Client: The target is ferrous iron transport protein A from Flavobacteriaceae. Its site spans strands, helices and loops, and the binder is an antibody Fv.

Target sequence: MTHSTKKYISDLEEGQKAIIKDIDIDCIPLKIIELGCFPGAEVEMIQKATFNDPLYINIDGTYLSIRKEMAALIEIDNK

Starting design: VH: QVQLVQSGAEVKKPGASVKVSCKAFGYTFTTYAIHWVRQAPGQGLEWVGWILPKKGITNYAQKFQGRVTMTRDTSISTAYMELSRLRSDDTAVYYCARELNPEDEQEIWGQGTMVTVSS VL: DIQMTQSPSSVSASVGDRVTIACRASESVYSSLNWYQQRPGKAPQLLIYAASNLESGVPSRFSGSGSGTDFTLTINSLQPEDFATYYCQQDLIVPWTFGGGTKLEIK

Modelled complex:
Amino acid sequence: MTHSTKKYISDLEEGQKAIIKDIDIDCIPLKIIELGCFPGAEVEMIQKATFNDPLYINIDGTYLSIRKEMAALIEIDNK
Amino acid sequence: QVQLVQSGAEVKKPGASVKVSCKAFGYTFTTYAIHWVRQAPGQGLEWVGWILPKKGITNYAQKFQGRVTMTRDTSISTAYMELSRLRSDDTAVYYCARELNPEDEQEIWGQGTMVTVSS
Amino acid sequence: DIQMTQSPSSVSASVGDRVTIACRASESVYSSLNWYQQRPGKAPQLLIYAASNLESGVPSRFSGSGSGTDFTLTINSLQPEDFATYYCQQDLIVPWTFGGGTKLEIK
């Protein structure tokens, strides 16, 4: 195995869960962080609308609609 | 064509409940959230909440928590919003709207349902 | 919630004028900013999505610009049908939040 690529919330398939690894606090609205979107929180991909935008996710029991470009900024564990 | 068609105007007394329907046409109903937005006479737009029709998942604005219930019947592509313990300041036009998809270039709002609460 | 501040609250203009309307978000919404036109007695109708993209069927005299927190709707060469109320709205996250509106009136 040559490389491990970084993964983001946008890479999850429907029904998959992951742990948020890192966020860029300069790029992520404080409101999203206040709703539970921070390192260590569990995220689940609930469903994707047409063309993967918006994405509907669950973060520790809170359901959110999120733009695909925002979901591509929130790093998750590769496992 | 994509279209949302809402039920007709309602006149209610304080303390009653109202249930507004929103029927979707022209797309797969379960693919997108349906949002509910209201507008009091002469006022701006206020988000009430949303439903994901596939699983019936809902999220409500804090000021409506405990008074609003959003449901759907996927067999007839219809979303519902029920608001209970009505007050005069609930008088508004209530809109349903499908969430925007930038690549679809179609956003649709229902025509609105006037709910008048008066004693 | 992300606060949306819209200015001016009203503007008087003549047919043929150029009008600019501003919208500011309390925190970055990236490009997740929409503009709506609402005529009296009608539902809001989408004009601009994702800050700068015209909805199908919207005349090219409408344009949107900006990203992050500061956004502008511009209407070039006003037509009689453009006298309406205009709203900005962010759809980055729920709850959706709207600007207070700008009423465009004939002078």

Consultant: All structures and effects here come from computation, not from experiment. H: and L: mark the antibody's heavy and light chains, each numbered sequentially, while target residues have no prefix. Each mutant is compared with the working design, the best so far.

Client: What does H:L52F + L:L92I do?

Consultant: It gives a large predicted loss. H:Leu52 originally rests against Tyr56, and L:Leu92 against Pro29 and Met70. The mutant cannot be placed reliably, so its contacts are unknown.

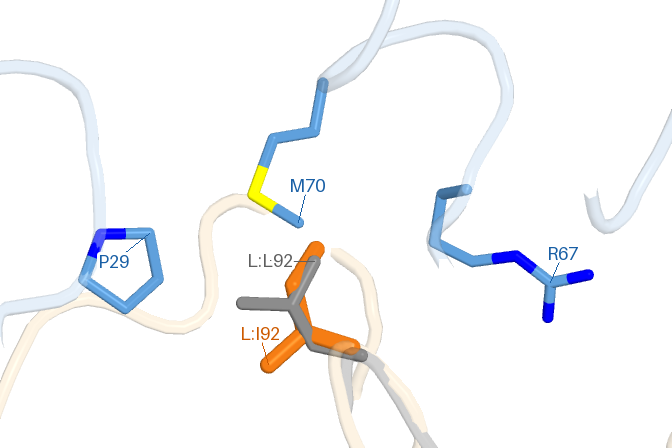
L:L92I beside Pro29, Arg67 and Met70, with the old side chain gray, the new one orange and target residues blue. Dashes in these pictures mark polar contacts in a single prediction; the description keeps to bonds found in a majority of the models.

Client: And H:Y32I?

Consultant: The prediction is essentially unchanged. In CDR-H1, isoleucine keeps the Ala49 contact and trades a hydrogen bond to Thr50 for contact with Pro54, suggesting that bond is dispensable.

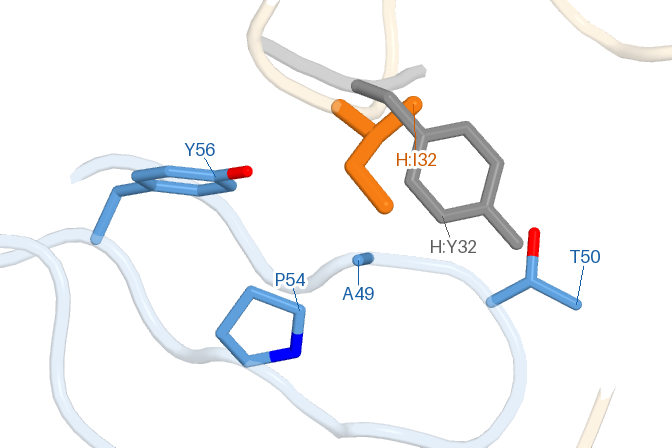
H:Y32I with Ala49, Thr50, Pro54 and Tyr56.

Client: How about H:E103D?

Consultant: It comes out level. Though shorter, aspartate preserves this CDR-H3 position's contact with Phe51 and salt bridge to Lys68.

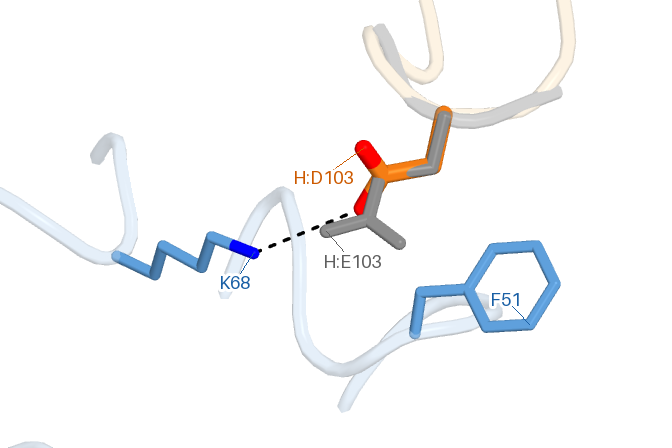
H:E103D beside Phe51 and Lys68.

Client: What happens with H:L52Y + L:L92Y?

Consultant: It underperforms badly in silico and has no dependable placement. Rings may crowd the spaces that the leucines occupy against Tyr56, Pro29 and Met70, though neither edit is isolated.

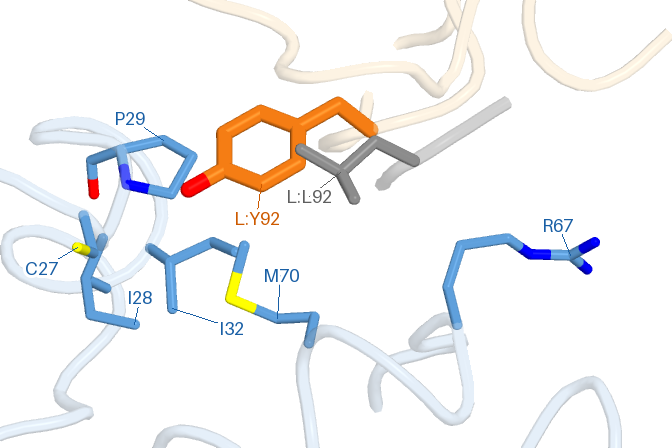
L:L92Y laid onto the working design's pose, near Pro29, Ile32 and Met70.

Client: And H:Y32P + H:N101I?

Consultant: There is no appreciable change. Proline only grazes Ala49 and Tyr56, while isoleucine lies against Ala49 and Thr50. Both positions lose hydrogen bonds to Thr50, perhaps offset by that packing and a new salt bridge from L:Glu27 to Lys31.

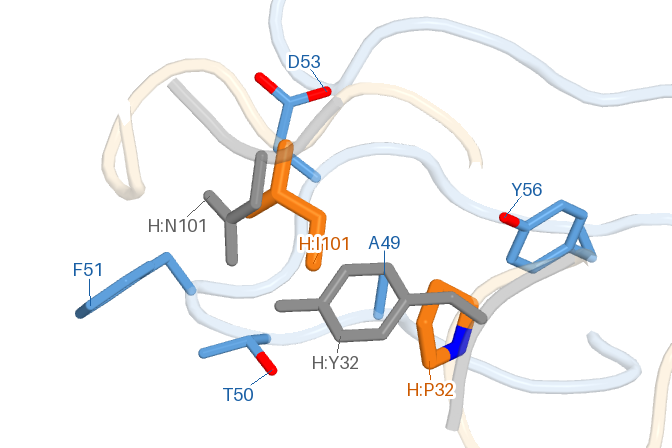
H:Y32P + H:N101I around Ala49, Thr50 and Tyr56.

Client: How does H:E99Y + L:S32G fare?

Consultant: It is a predicted loss, without a trustworthy model of the complex. H:Glu99 hydrogen-bonds to Tyr56 and Ser65 and pairs with Arg67, which L:Ser32 merely brushes. Tyrosine cannot supply that negative charge.

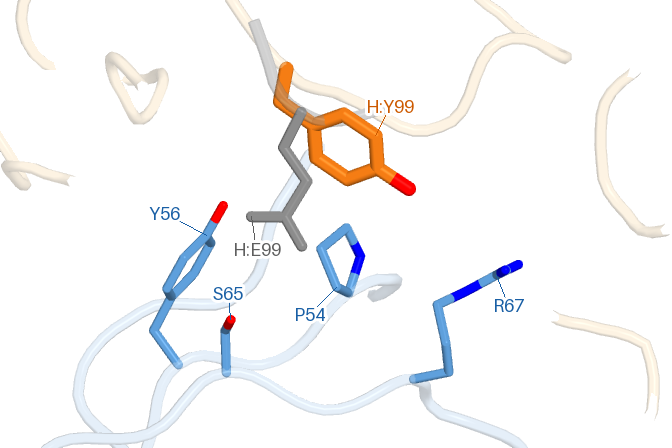
H:E99Y among Pro54, Tyr56, Ser65 and Arg67.

Client: What about H:Y32L + L:D91E?

Consultant: This mutant underperforms in silico, and its placement is uncertain. Leucine cannot keep tyrosine's bond to Thr50, but other replacements there are tolerated. That casts suspicion, without proof, on lengthening L:Asp91 beside Arg67.

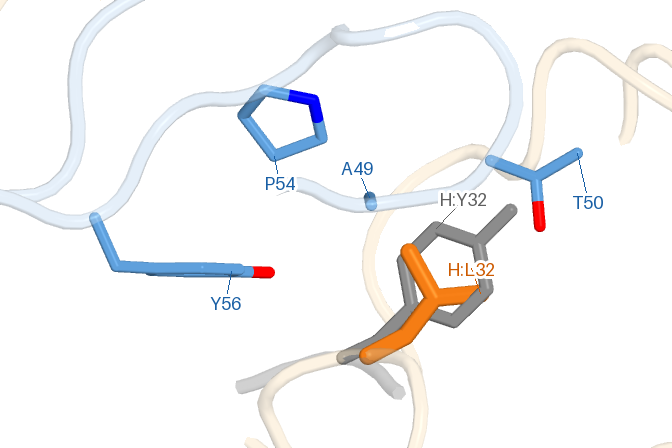
H:Y32L near Ala49, Thr50, Pro54 and Tyr56.

Client: And H:L52K + L:D91G?

Consultant: The predicted loss is large, with no reliable structure to explain it. Lysine brings charge to a hydrophobic contact with Tyr56, and glycine removes an acid near Arg67. Either could hurt.

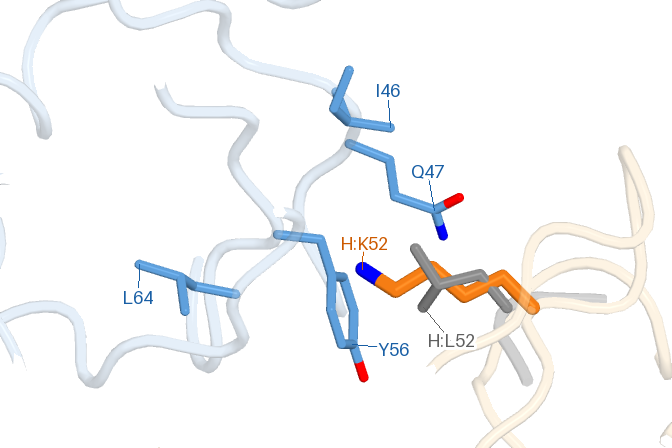
H:L52K overlaid on the working design's pose, with Ile46, Gln47, Tyr56 and Leu64.

Client: What does H:N101L do?

Consultant: It makes little difference. Packing against Thr50 replaces a hydrogen bond to its backbone. Elsewhere, L:Ser32 gains bonds to Glu69 while salt bridges to Glu14 and Lys68 disappear, possibly an even trade.

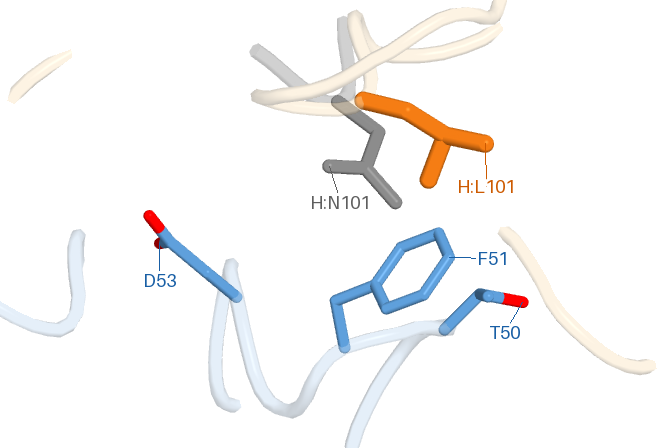
H:N101L beside Thr50, Phe51 and Asp53.

Client: And L:S32G alone?

Consultant: The outcome is neutral. Serine's faint contact with Arg67 goes, and neighboring L:Ser31 gains a bond to Glu69. This points to H:E99Y as the likelier cause of the earlier paired loss.

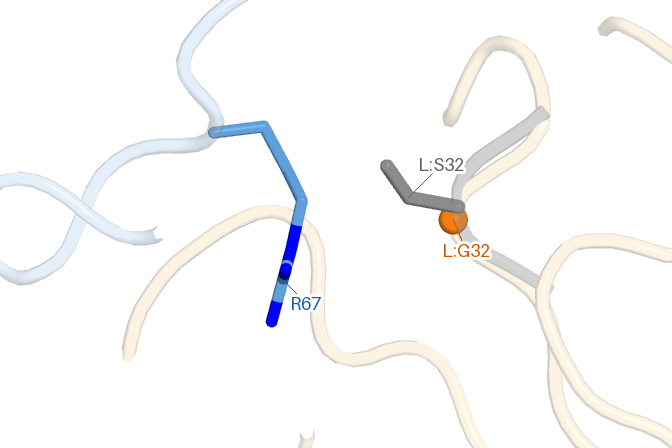
L:S32G next to Arg67.

Client: How about L:E27L + L:Y30L?

Consultant: It outperforms in silico and becomes the working design. In CDR-L1, L:Leu27 leans on the target's Pro29 and Leu30, giving up hydrogen bonds to the backbone of Leu30 and Lys31. L:Leu30 drops tyrosine's bonds to the Cys27 and Ile28 backbone and settles against Glu69, Met70 and Leu73. That partly hydrophobic helical patch plausibly suits leucine, and L:Ser31 also gains bonds to Glu69.

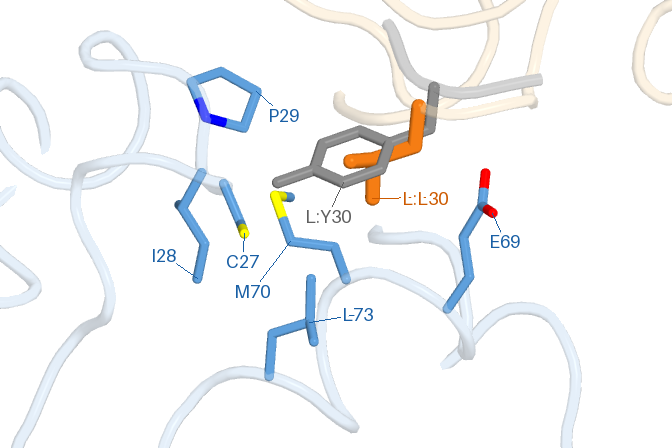
L:Y30L with Cys27, Pro29, Glu69, Met70 and Leu73.

Client: What does H:E103D do on this background?

Consultant: Again, the prediction hardly moves. Either acid touches Phe51, and an added contact between H:Pro102 and Asp53 brings no evident benefit.

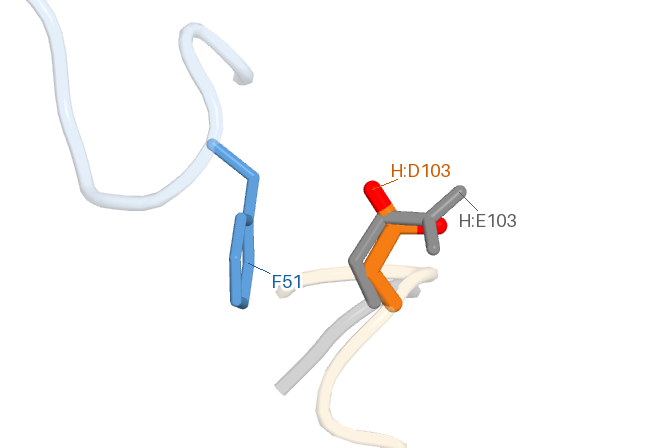
H:E103D beside Phe51.

Client: And L:L30W + L:S32N?

Consultant: That is a predicted loss. Tryptophan retains the helical patch and reaches Cys27 and Pro29, but asparagine exchanges serine's bonds to Glu69 for contact with Arg67. L:Ser31 also loses its backbone bond to Glu69, so disturbing this network may outweigh salt bridges regained elsewhere.

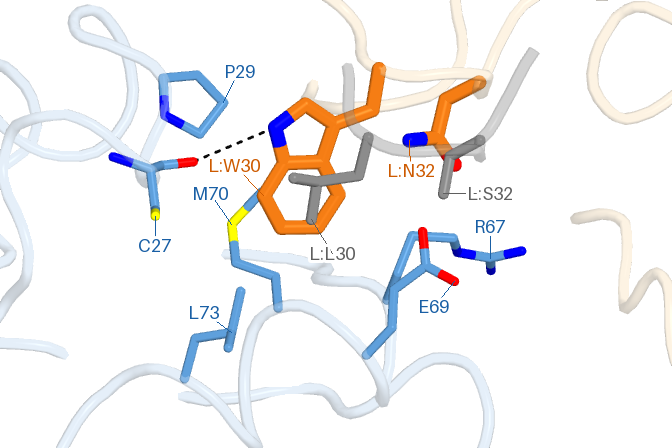
L:L30W + L:S32N around Cys27, Arg67, Glu69 and Met70.

Client: What about H:L100N + L:D91R?

Consultant: It underperforms in silico. The working design holds Arg67 through a backbone hydrogen bond from H:Leu100 and a salt bridge from L:Asp91. Both vanish: asparagine only skims Pro54, and the new arginine finds no steady partner, perhaps repelled by Arg67.

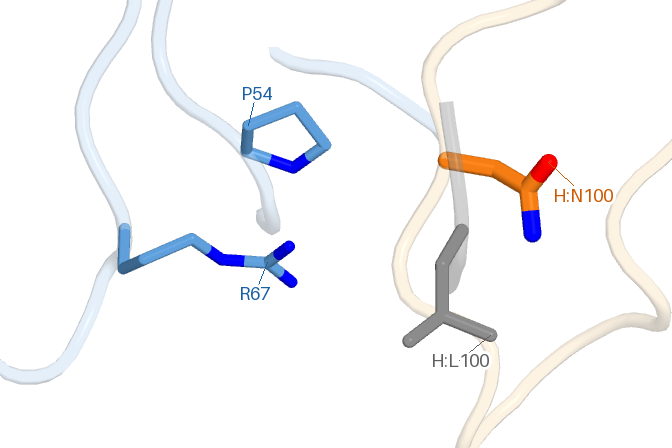
H:L100N near Pro54 and Arg67.

Client: How does the reversion L:L27E fare?

Consultant: It is a predicted gain and is carried forward. Glutamate keeps the contacts with the target's Pro29 and Leu30 while restoring hydrogen bonds to the Leu30 and Lys31 backbone, which leucine's side chain cannot make. Only L:Y30L now differs from the start, so that edit earns credit for the earlier gain.

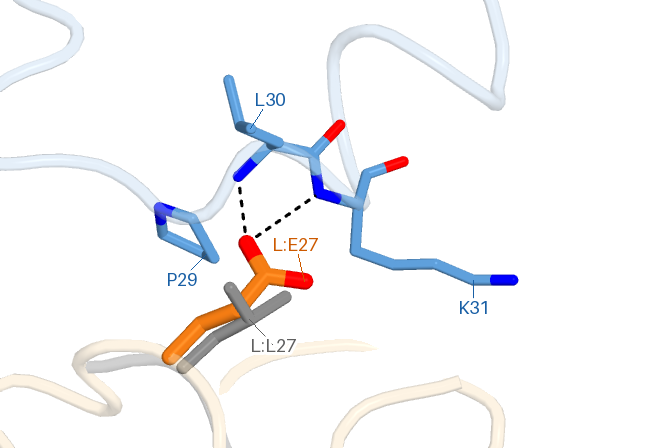
L:L27E with the target's Pro29, Leu30 and Lys31.

Client: And L:E27M + L:D91Y?

Consultant: A large predicted loss follows. Methionine keeps the packing but forfeits those backbone bonds, and tyrosine touches Arg67 without a salt bridge. Some serine bonds to Glu69 go too. Packing seems a poor substitute for these polar interactions.

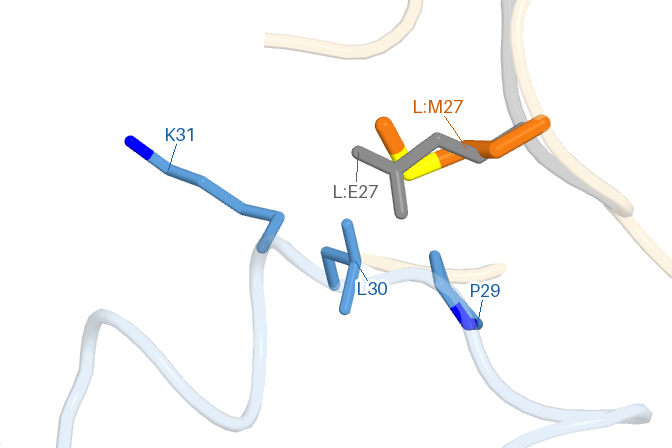
L:E27M beside the target's Pro29, Leu30 and Lys31.

Client: What happens with H:P102Y + L:V94S?

Consultant: The pair outperforms in silico, and both edits join the working design. H:Tyr102 lies against Arg67, whereas proline touches Asp53, and H:Asn101 gains a bond to the Asp53 backbone. In CDR-L3, serine gives up valine's Leu64 contact, keeps the backbone pairing with Ser65 and adds a hydroxyl bond to that backbone. Either edit could drive the gain.

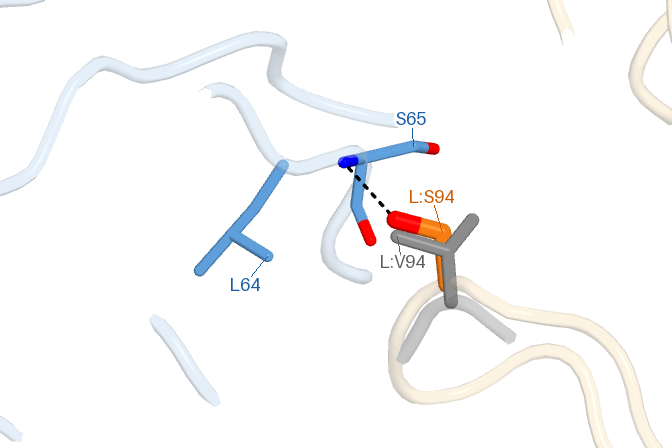
L:V94S alongside Leu64 and Ser65.

Client: And H:T30A + L:I93K?

Consultant: It underperforms sharply in silico, leaving no credible placement. H:Thr30 bonds to Gln47 through its backbone, which alanine could also do. L:Ile93 nestles among Ile32, Ile66 and Met70, so a charge in that hydrophobic cluster is the likelier problem.

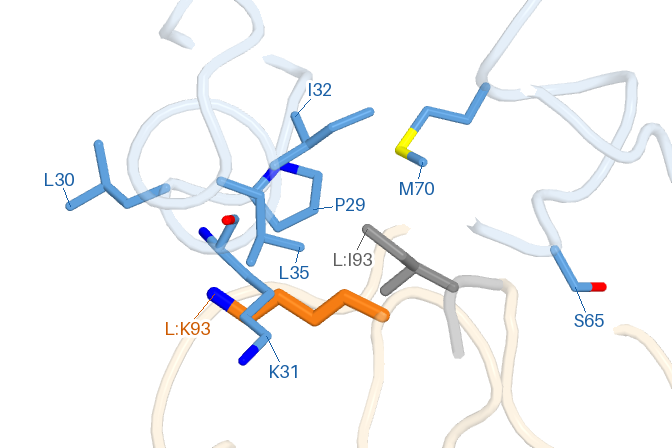
L:I93K superimposed on the working design's pose, near Lys31, Ile32, Leu35 and Met70.

Client: Which design ranks highest overall?

Consultant: The one carrying H:P102Y + L:Y30L + L:V94S, a large predicted gain over the start with a confidently modelled interface.

Its sequence: VH: QVQLVQSGAEVKKPGASVKVSCKAFGYTFTTYAIHWVRQAPGQGLEWVGWILPKKGITNYAQKFQGRVTMTRDTSISTAYMELSRLRSDDTAVYYCARELNYEDEQEIWGQGTMVTVSS VL: DIQMTQSPSSVSASVGDRVTIACRASESVLSSLNWYQQRPGKAPQLLIYAASNLESGVPSRFSGSGSGTDFTLTINSLQPEDFATYYCQQDLISPWTFGGGTKLEIK

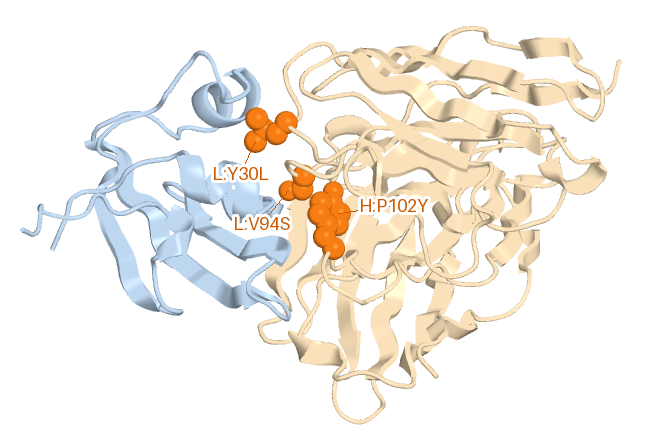
The final complex, target pale blue and binder pale orange, with side chains that differ from the start as orange spheres.

Client: What does this target want from a binder?

Consultant: The predictions favor aliphatic side chains around Met70, supplied by L:Leu30, L:Leu92 and L:Ile93, with H:Trp50 and H:Leu52 covering Tyr56. They also favor well-placed polar groups: L:Glu27 at the backbone of the target's Leu30 and Lys31, L:Ser31 and L:Ser32 at Glu69, and H:Glu99 and L:Ser94 at Ser65. Arg67 is met by acidic L:Asp91, aromatic H:Tyr102 and the H:Leu100 backbone.

H:Tyr32, H:Asn101 and H:Glu103 tolerate some substitution without benefit. The warnings rest on paired edits, but suggest avoiding rings or charge in place of H:Leu52, charge in place of L:Ile93, disruption of the Glu69 bonds, and removal of the acids H:Glu99 and L:Asp91.